Working Through Changes to an Antibody Fv Against a Cro/Cl Family Regulator

The target is a Cro/Cl family transcriptional regulator from Gammaproteobacteria, shown here as a sequence that may be one domain of it. The binder is an antibody Fv, made of a VH and a VL chain. Nothing described here has been made or tested in a laboratory: the structures and the binding effects are all computed predictions.

Target sequence: MNTKQLKRAIFLAGGQTNLAKQVGLSQPYIWNWLNRDRCVPAEFVIPVCKATDWEVTPNQLRPDIYPNQSDGIPTKKSGKAA

Starting binder: VH: QVQLVQSGAEVKKPGSSVKVSCKASGGSFRRFAISWVRQAPGQGLEWMGWIVPRRGVTNYAQKFQGRVIITADESSNTAYMELNSLKSEDTAVYYCAKIRLEDENDDDGNIRTALDIWGQGTMVTVSS VL: DIVLTQTPLSLPVSLGDQASISCRSSQSLLDGDGNNYLHWYLQKPGQSPKLLIYKASNRASGVPDRFSGSGSGTDFTLKISRVEAEDLGVYFCSQDYDDDYYTFGAGTKLELK

In silico complex, binder last:
């Protein structure tokens, strides 16, 4: 997986600790996703995207799960670009 | 090209607060973030925190958590750092710096790296 | 906490010398994509710091090619192939590996003999 979009999500959320809080976890989980697992678990894709106000999309994080650019994005948000 | 211009030197009493401004010229805050770093006289650099202006999100160094407030105003391209409950050891030059973002021209490219553009610094002296 | 140790703390040189400054990290700064989150700054007397090298080896815009960075993981080096008067000052390494805070080395003062 290209971790570039996860790094971008971390930045937009204000750092690993801030992202972790927004998705109901602690910072070591974010670190492990980035450096050990090298992917965001399926159940956390939407929470992470929401933490970025959808500037990072589910397709960008997990294209294997969300193959189309607007997949997983709420209807009110699907017309927005980052 | 982007330049960061900071507010002037300040002399403060212990227990008071200081608010330093950092205005960007030649660009917009929209696609980058601002970090604040201080340097006590004759000493090294100490990171205080950063802000993503368009998001309003902040990250504060643990040492300053509860005493520092970093804000930004996109309409004026200005970031602010306020430090409360000043002590003599807070005497330092305070710098704002732009966080360099990889691939800034690409929507995929907001990946944080180094501090590429620094303000001129603001001397804050805390004396009784 | 990630501690950066710079050596030497003072480096006397003559103009035209080669110079080499070391920065060691208490833990690896290499991420899973092969990026090293180690950066170099120069602070000239009376001035603010300026970025020289980012991610261990990439020169910032406008930085002369006599400056080069190398190293990976925990050991990093900044080299100046031919020192000029404008290169004098204090060199700092820094890291931002964890995104949640930056740390800086104590600095290396490059000064004339």

Residues are numbered straight along each chain as shown, not by an antibody scheme.

The site is mostly helical, with loops around G14, G15, R38, D53 and E55. Three features matter to a binder. F11 offers a greasy, aromatic surface, with L12 and A13 beside it. K4, K7, R8 and R38 supply positive charge. E55 is a lone acid near the edge. In the starting model, VH A33, W50, V52, L101, N110 and R112 all lie against target F11, VH R54 forms a salt bridge with E55, and VH D103 and D108 pair with K4 and R8. On the other chain, VL D31 and D33 face K7, D33 also reaches R38, and VL D99 and D100 bond around Q16 and T17. Each step below changes the working design, meaning the best design so far.

Step 1. The changes were VH I111M and VH R112K, neighbors in CDR-H3. I111 had rested on target K4 and K7, and R112 on F11. There is reason to expect, from the predictions, that I111M with R112K makes binding to the target neither stronger nor weaker. The working design stayed as it was. M111 kept K7 but not K4, and K112 still covered F11. Both swaps preserve the general character of the side chain, greasy for greasy and positive for positive, which may be why little moved.

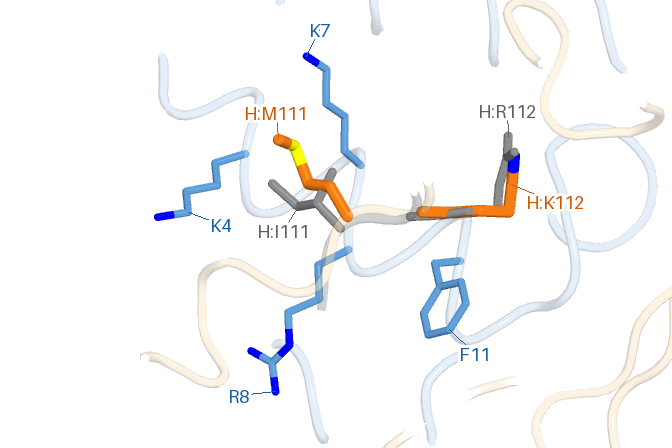
Close-up of VH I111M and R112K, with the old side chains in gray, the new ones in orange and target residues K4, K7, R8 and F11 in blue. Dashes in these pictures mark polar contacts in a single prediction; a bond that most other predictions lack is treated as absent in the text.

Step 2. The changes were VH V52I and P53V in CDR-H2, VH N110Y in CDR-H3 and VL D98V in CDR-L3. V52 and N110 both touched target F11, P53 had no steady contact, and D98 sat only loosely near Q16 and W31. It is binding to the target that is assessed for this four-change variant; it is predicted to bind more strongly than the working design, so all four changes were carried forward. I52 now reached L12 as well as F11, and Y110 covered R8, F11 and L12. VH R55 also gained a salt bridge with E55. Larger greasy and aromatic side chains probably suit the surface around F11, though the four changes were not separated.

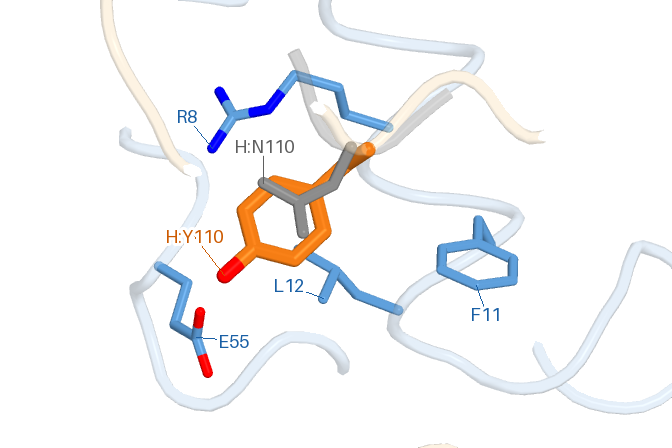
Close-up of VH N110Y with target residues R8, F11, L12 and E55.

Step 3. The changes were VH E104D and VH D107S, both in CDR-H3. E104 had only a loose approach to target K4, and D107 had no steady contact. Computed E104D with D107S vs. the working design; the predicted outcome is flat for binding, and neither change was kept. D104 lost even the loose approach to K4, and S107 touched nothing steadily. With so little contact there to begin with, little was probably at stake.

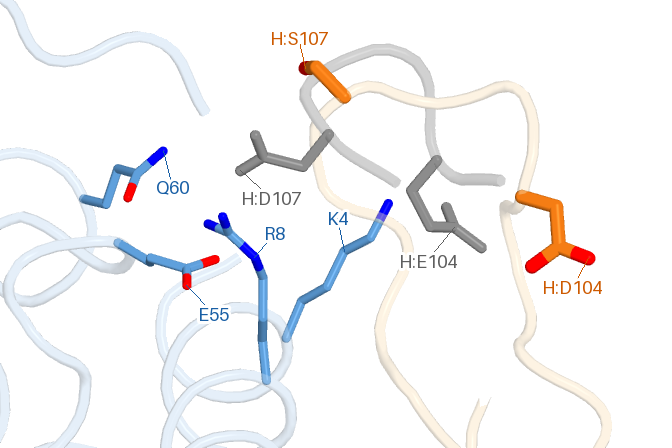
Close-up of VH D107S and E104D with target residues K4, R8, E55 and Q60.

Step 4. The changes were VH Y110F in CDR-H3 and VL Y37R in CDR-L1. Y110 lay over target R8, F11 and L12, while Y37 hydrogen-bonded to K7. My guess, following the model, is that Y110F with Y37R leaves binding unchanged; the working design was retained. F110 still covered F11 and R8 and added K4 and K7, though it left L12. R37 made no steady contact, and VL D31 lost its salt bridge with K7. An arginine facing a lysine brings like charges together, which may explain the lost bond, while the aromatic ring at 110 was preserved.

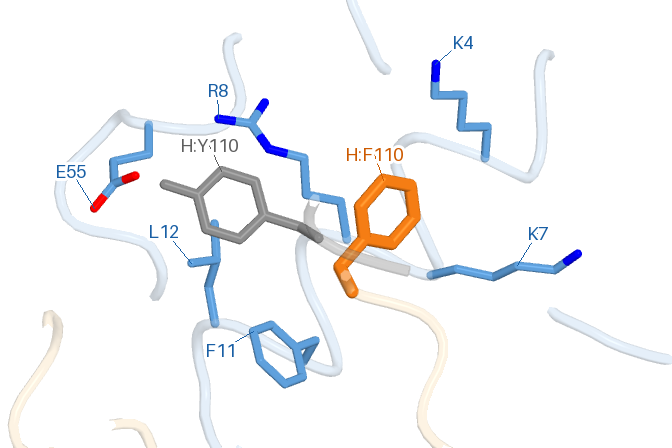
Close-up of VH Y110F with target residues K4, K7, R8, F11, L12 and E55.

Step 5. The changes were VH N59G in CDR-H2 and VL V98F in CDR-L3. The N59 side chain hydrogen-bonded to the backbone of target G14, and V98 only brushed Q16. There is reason to expect that N59G with V98F makes binding to the target weaker, on the model's evidence, and the working design stood. F98 found a new partner in W31, but G59 touched nothing and the salt bridge between VH R55 and E55 disappeared. Glycine has no side chain with which to replace the asparagine's bond, a likely part of the loss.

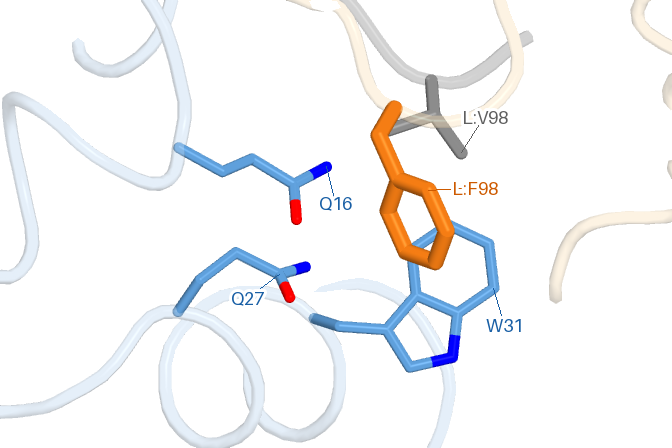
Close-up of VL V98F with target residues Q16, Q27 and W31.

Step 6. The changes were VH D106G in CDR-H3 and VL D100Y in CDR-L3. D106 had no steady contact. D100 was busy, lying against target G15, Q16 and T17 and hydrogen-bonding to T17 and to the backbone of Q16 and T17. It is binding to the target that is assessed for the D106G and D100Y variant; it is predicted to bind less strongly than the working design, which was kept. Y100 touched only G15, and VH R55 lost its bridge to E55. The small, polar acid was probably better suited to that cluster of hydrogen bonds than a bulky ring.

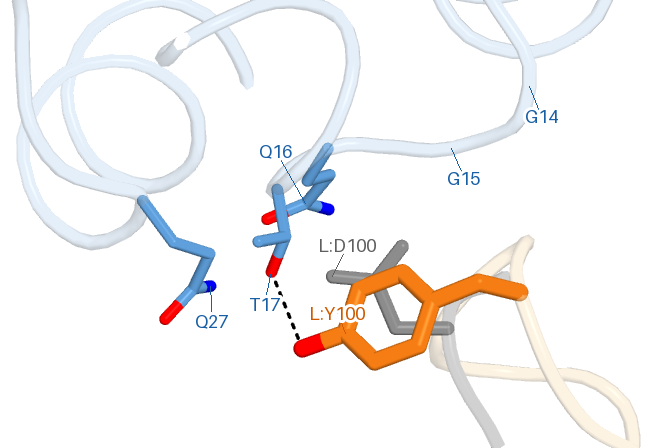
Close-up of VL D100Y with target residues G14, G15, Q16, T17 and Q27.

Step 7. The changes were VH R112M in CDR-H3 and VL G32E in CDR-L1. R112 lay on target F11, and G32 came loosely near R38. Computed R112M with G32E vs. the working design; the predicted outcome is flat for binding, so neither was carried forward. M112 stayed on F11, and E32 settled against N35. Elsewhere VH W50 left F11 and VL D31 lost its bridge to K7, while VH Y110 gained K7. Contact with F11 seems not to need a positive charge at 112.

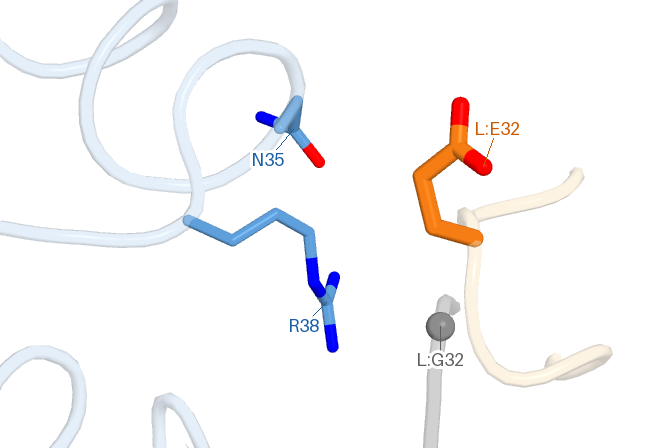
Close-up of VL G32E with target residues N35 and R38.

Step 8. The changes were VH T58N in CDR-H2, VH I111G and R112Y in CDR-H3, and VL D100K in CDR-L3. T58 made a backbone hydrogen bond to target N18, I111 was loosely near K4, R112 covered F11, and D100 held its bonds around Q16 and T17. My guess, from the computed result, is that this set of four weakens binding, and the working design did not change. Y112 kept F11, but N58 lost its steady bond, G111 touched nothing, and K100 swung to F11, giving up Q16 and T17. Reversing the charge at 100 may have contributed, but the set cannot be untangled.

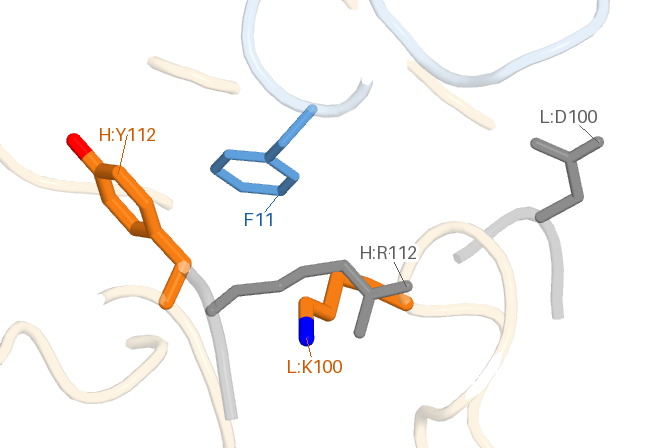
Close-up of VL D100K and VH R112Y with target residue F11, the old binder laid onto the new pose.

Step 9. The changes were VH T58Y in CDR-H2 and VL N35L in CDR-L1. T58 used its backbone to hydrogen-bond to target N18, and N35 came only loosely near K7. There is reason to expect, as modelled, that T58Y with N35L makes binding to the target neither stronger nor weaker; the working design remained. Y58 kept the same backbone bond and L35 the same loose approach, although VH R55 lost its bridge to E55. A bond made by the backbone can survive a change of side chain, which fits this result.

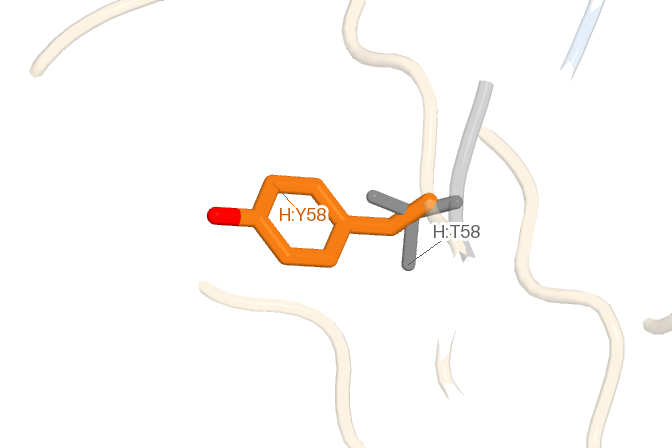
Close-up of VH T58Y, where no target residue is close enough to be drawn.

Step 10. The changes were VH R54K in CDR-H2 and VL D33E in CDR-L1. R54 held a salt bridge with target E55, while D33 hydrogen-bonded to T3 and bridged K7 and R38. It is binding to the target that is assessed for the R54K and D33E variant; it is predicted to bind less strongly than the working design, which held its place. Both new residues kept these partners, and E33 also lay against R38. Only the salt bridge from VL D31 to K7 was lost, and that had happened before without a predicted penalty, so the contacts do not really explain the drop.

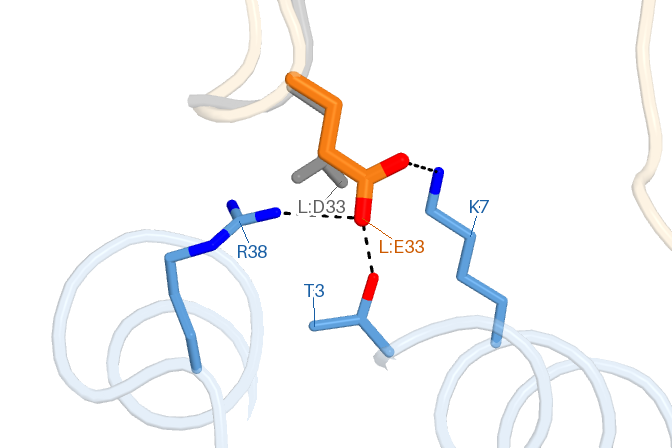
Close-up of VL D33E with target residues T3, K7 and R38, the old binder laid onto the new pose.

Step 11. The changes were VL D33T in CDR-L1 and VL D100F in CDR-L3. D33 bonded to target T3, K7 and R38, and D100 to the Q16 and T17 region. Computed D33T with D100F vs. the working design; the predicted outcome is negative for binding, and neither was adopted. T33 kept just a hydrogen bond to K7. F100 moved onto I10, F11 and G15, while VH W50 and R112 came off F11. Threonine carries no charge to pair with K7 and R38, a plausible share of the loss.

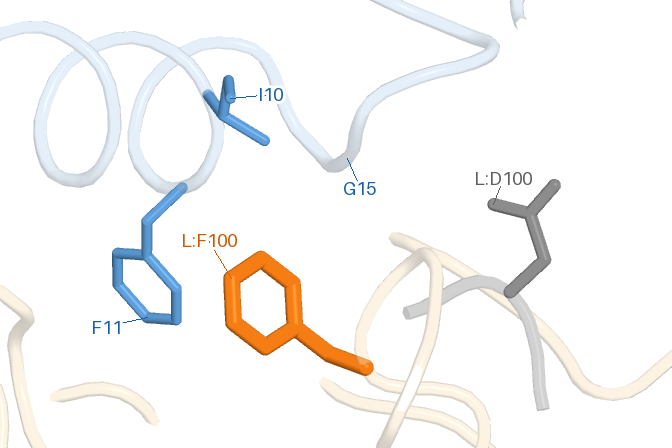
Close-up of VL D100F with target residues I10, F11 and G15, the old binder laid onto the new pose.

Step 12. The changes were VH I52L and R55T in CDR-H2, VH Y110N in CDR-H3 and VL Y37N in CDR-L1. I52 covered target F11 and L12. R55 bridged E55, lay on L12 and T52, and hydrogen-bonded to the backbone of L12, A51 and T52. Y110 covered R8, F11 and L12, and Y37 bonded to K7. My guess, in line with the predictions, is that this set weakens binding; the working design carried on unaltered. L52 kept both partners, but T55 was left with loose approaches, N110 touched only K7, and N37 touched nothing steadily. Threonine is short and uncharged, so it cannot stand in for arginine's salt bridge.

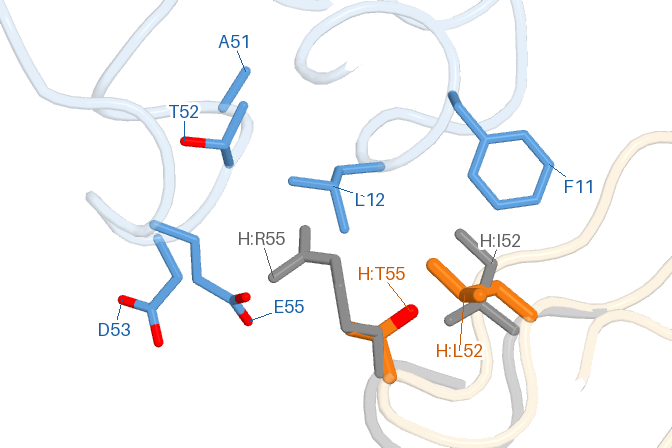
Close-up of VH R55T and I52L with target residues F11, L12, A51, T52, D53 and E55.

Step 13. The changes were VH Y110P in CDR-H3 and VL G32S in CDR-L1. Y110 lay over target R8, F11 and L12, and G32 was loosely near R38. There is reason to expect that Y110P with G32S makes binding to the target neither stronger nor weaker, by the model's estimate, and the working design was left alone. P110 lost all steady contact, and VL D33 lost T3 and R38. S32, however, hydrogen-bonded to T3 and lay against R38. Those gains may have offset the losses, so the tyrosine's own worth remains uncertain.

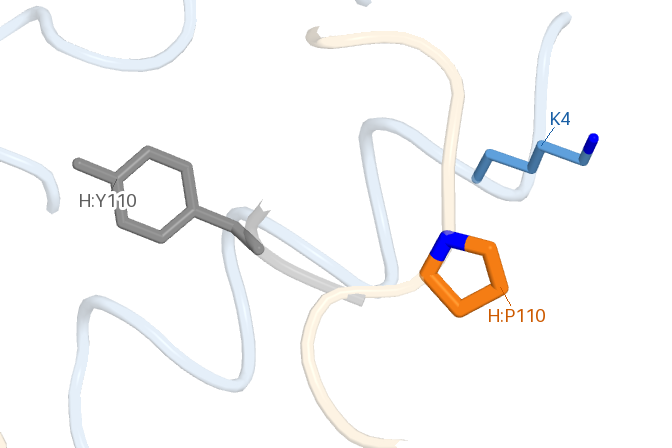
Close-up of VH Y110P with target residue K4, the old binder laid onto the new pose.

Step 14. The changes were VH V57T in CDR-H2 and VH D106T in CDR-H3. V57 came loosely near target L12, A13 and G14, and D106 had no steady contact. It is binding to the target that is assessed for the V57T and D106T variant; it is predicted to bind more strongly than the working design, and both changes were carried forward. T57 kept the same loose approaches and T106 still touched nothing. Elsewhere VH I99 gained F11, VH D108 gained a hydrogen bond to Q5, and Y110 let go of R8. The changed residues' own contacts do not explain the gain.

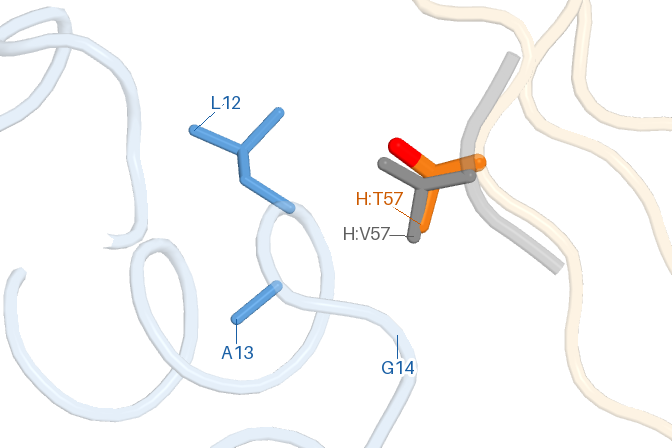
Close-up of VH V57T with target residues L12, A13 and G14.

Step 15. The changes were VH I111Y in CDR-H3 and VL Y97F in CDR-L3. I111 now lay over target K4, K7 and R8, and Y97 both packed against W31 and hydrogen-bonded to it. Computed I111Y with Y97F vs. the working design; the predicted outcome is negative for binding, and the earlier residues stayed. Y111 kept only K4, and F97 merely approached W31 and N35. VH I99 also lost F11, and D108 lost Q5. Phenylalanine lacks tyrosine's hydroxyl and cannot make that side-chain hydrogen bond, which may account for part of the drop.

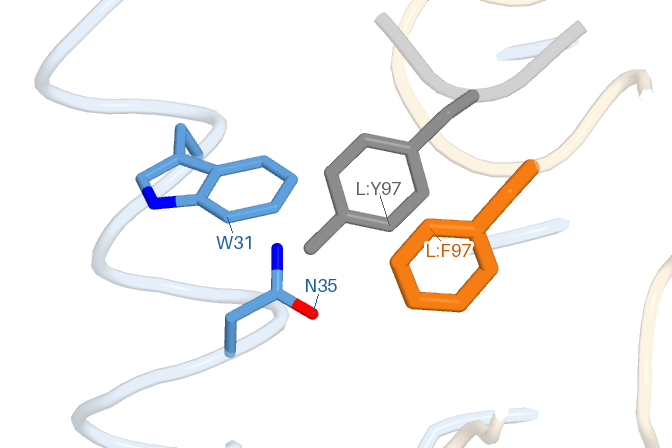
Close-up of VL Y97F with target residues W31 and N35.

Step 16. The changes were VH R54S in CDR-H2 and VL G32L in CDR-L1. R54 bridged target E55, and G32 made backbone hydrogen bonds to N35 and R38. My guess, given the computed result, is that R54S with G32L weakens binding by a large margin; the working design stood. The model could not place this variant reliably, so there are no new contacts to compare. Serine has no charge to offer E55, but how much either change contributed is unknown.

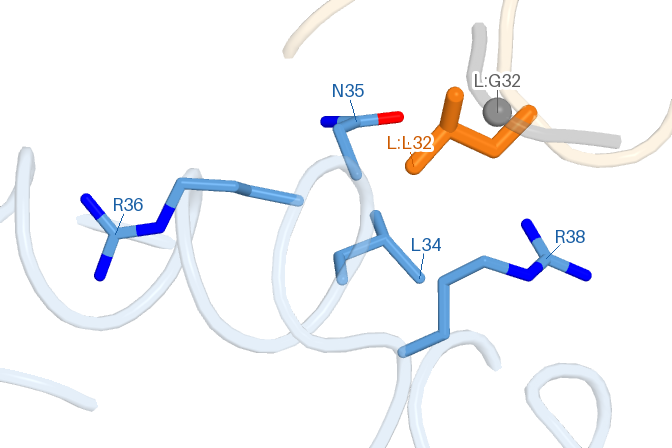
Close-up of VL G32L with target residues L34, N35, R36 and R38, the variant laid onto the earlier design's pose.

Step 17. The changes were VH D107G and Y110F in CDR-H3, VL D31F in CDR-L1 and VL D100Y in CDR-L3. D107 was loosely near target R8, Y110 covered F11 and L12, D31 bridged K7, and D100 now lay only against G15. There is reason to expect, on the computed evidence, that this set makes binding to the target much weaker, and none of it was kept. The whole pose shifted. F110 touched R8 instead of F11, Y100 touched nothing steadily, and VH D103 lost its bridge to K4. F31 lay against T3, K7 and L34, but without the negative charge that had paired with K7, a likely part of the loss.

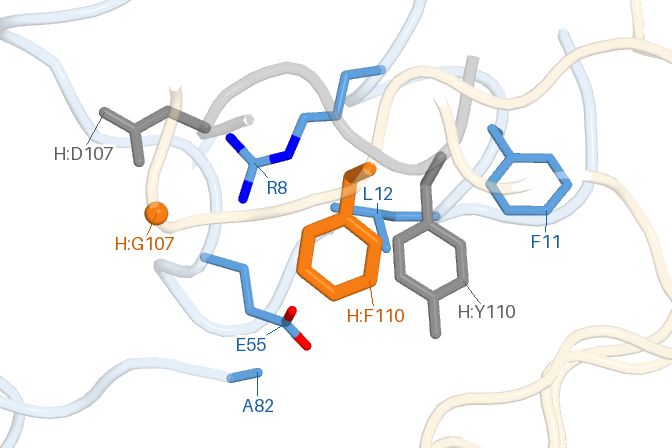
Close-up of VH Y110F and D107G with target residues R8, F11, L12, E55 and A82.

The best design overall is therefore the one reached at step 14. It carries V52I, P53V, V57T, D106T and N110Y in VH, and D98V in VL. It is predicted to bind far more strongly than the starting design, with moderate confidence in its modelled interface.

Final binder: VH: QVQLVQSGAEVKKPGSSVKVSCKASGGSFRRFAISWVRQAPGQGLEWMGWIIVRRGTTNYAQKFQGRVIITADESSNTAYMELNSLKSEDTAVYYCAKIRLEDENTDDGYIRTALDIWGQGTMVTVSS VL: DIVLTQTPLSLPVSLGDQASISCRSSQSLLDGDGNNYLHWYLQKPGQSPKLLIYKASNRASGVPDRFSGSGSGTDFTLKISRVEAEDLGVYFCSQDYVDDYYTFGAGTKLELK

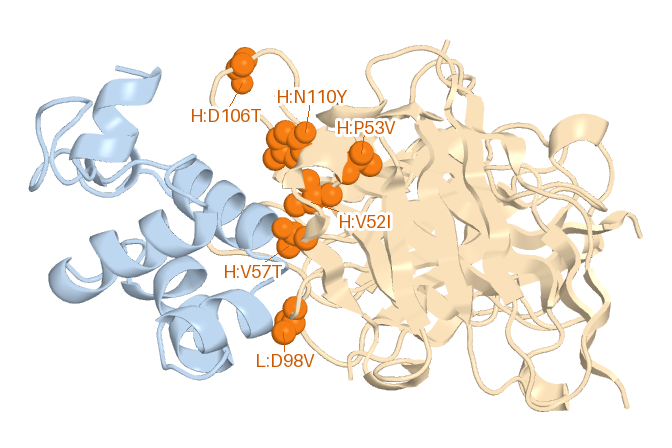
The whole final complex, with the target in pale blue, the binder in pale orange and the side chains that differ from the start as orange spheres.

What does this target want from a binder? The predictions favor a greasy VH surface over F11 and L12, built from A33, W50, I52, I99 and L101. An aromatic at VH 110 fits there too, although proline in its place cost nothing overall when paired with G32S. VH 112 also covers F11 and looks tolerant, since lysine and methionine both came out level. VH 111 seems to suit a medium-sized greasy residue; glycine and tyrosine appeared only in weaker sets.

Around that core, the predictions favor matching charge. Arginine at VH 54 and 55 suits E55, and acids at VH 103 and VL 31 and 33 suit K4, K7 and R38. Asparagine at VH 59 and tyrosine at VL 97 are worth keeping for their hydrogen bonds. Aspartate at VL 100 is also the safer choice, as every replacement came in a weaker set.

The things to avoid are removing those charges, trimming VH 59 to glycine, and putting bulk at VL 100. Leucine at VL 32 is a risk as well, though glutamate and serine there were tolerated. Every step combined at least two changes, so these are leanings rather than proofs, and the natural next step would be to try the key changes one at a time.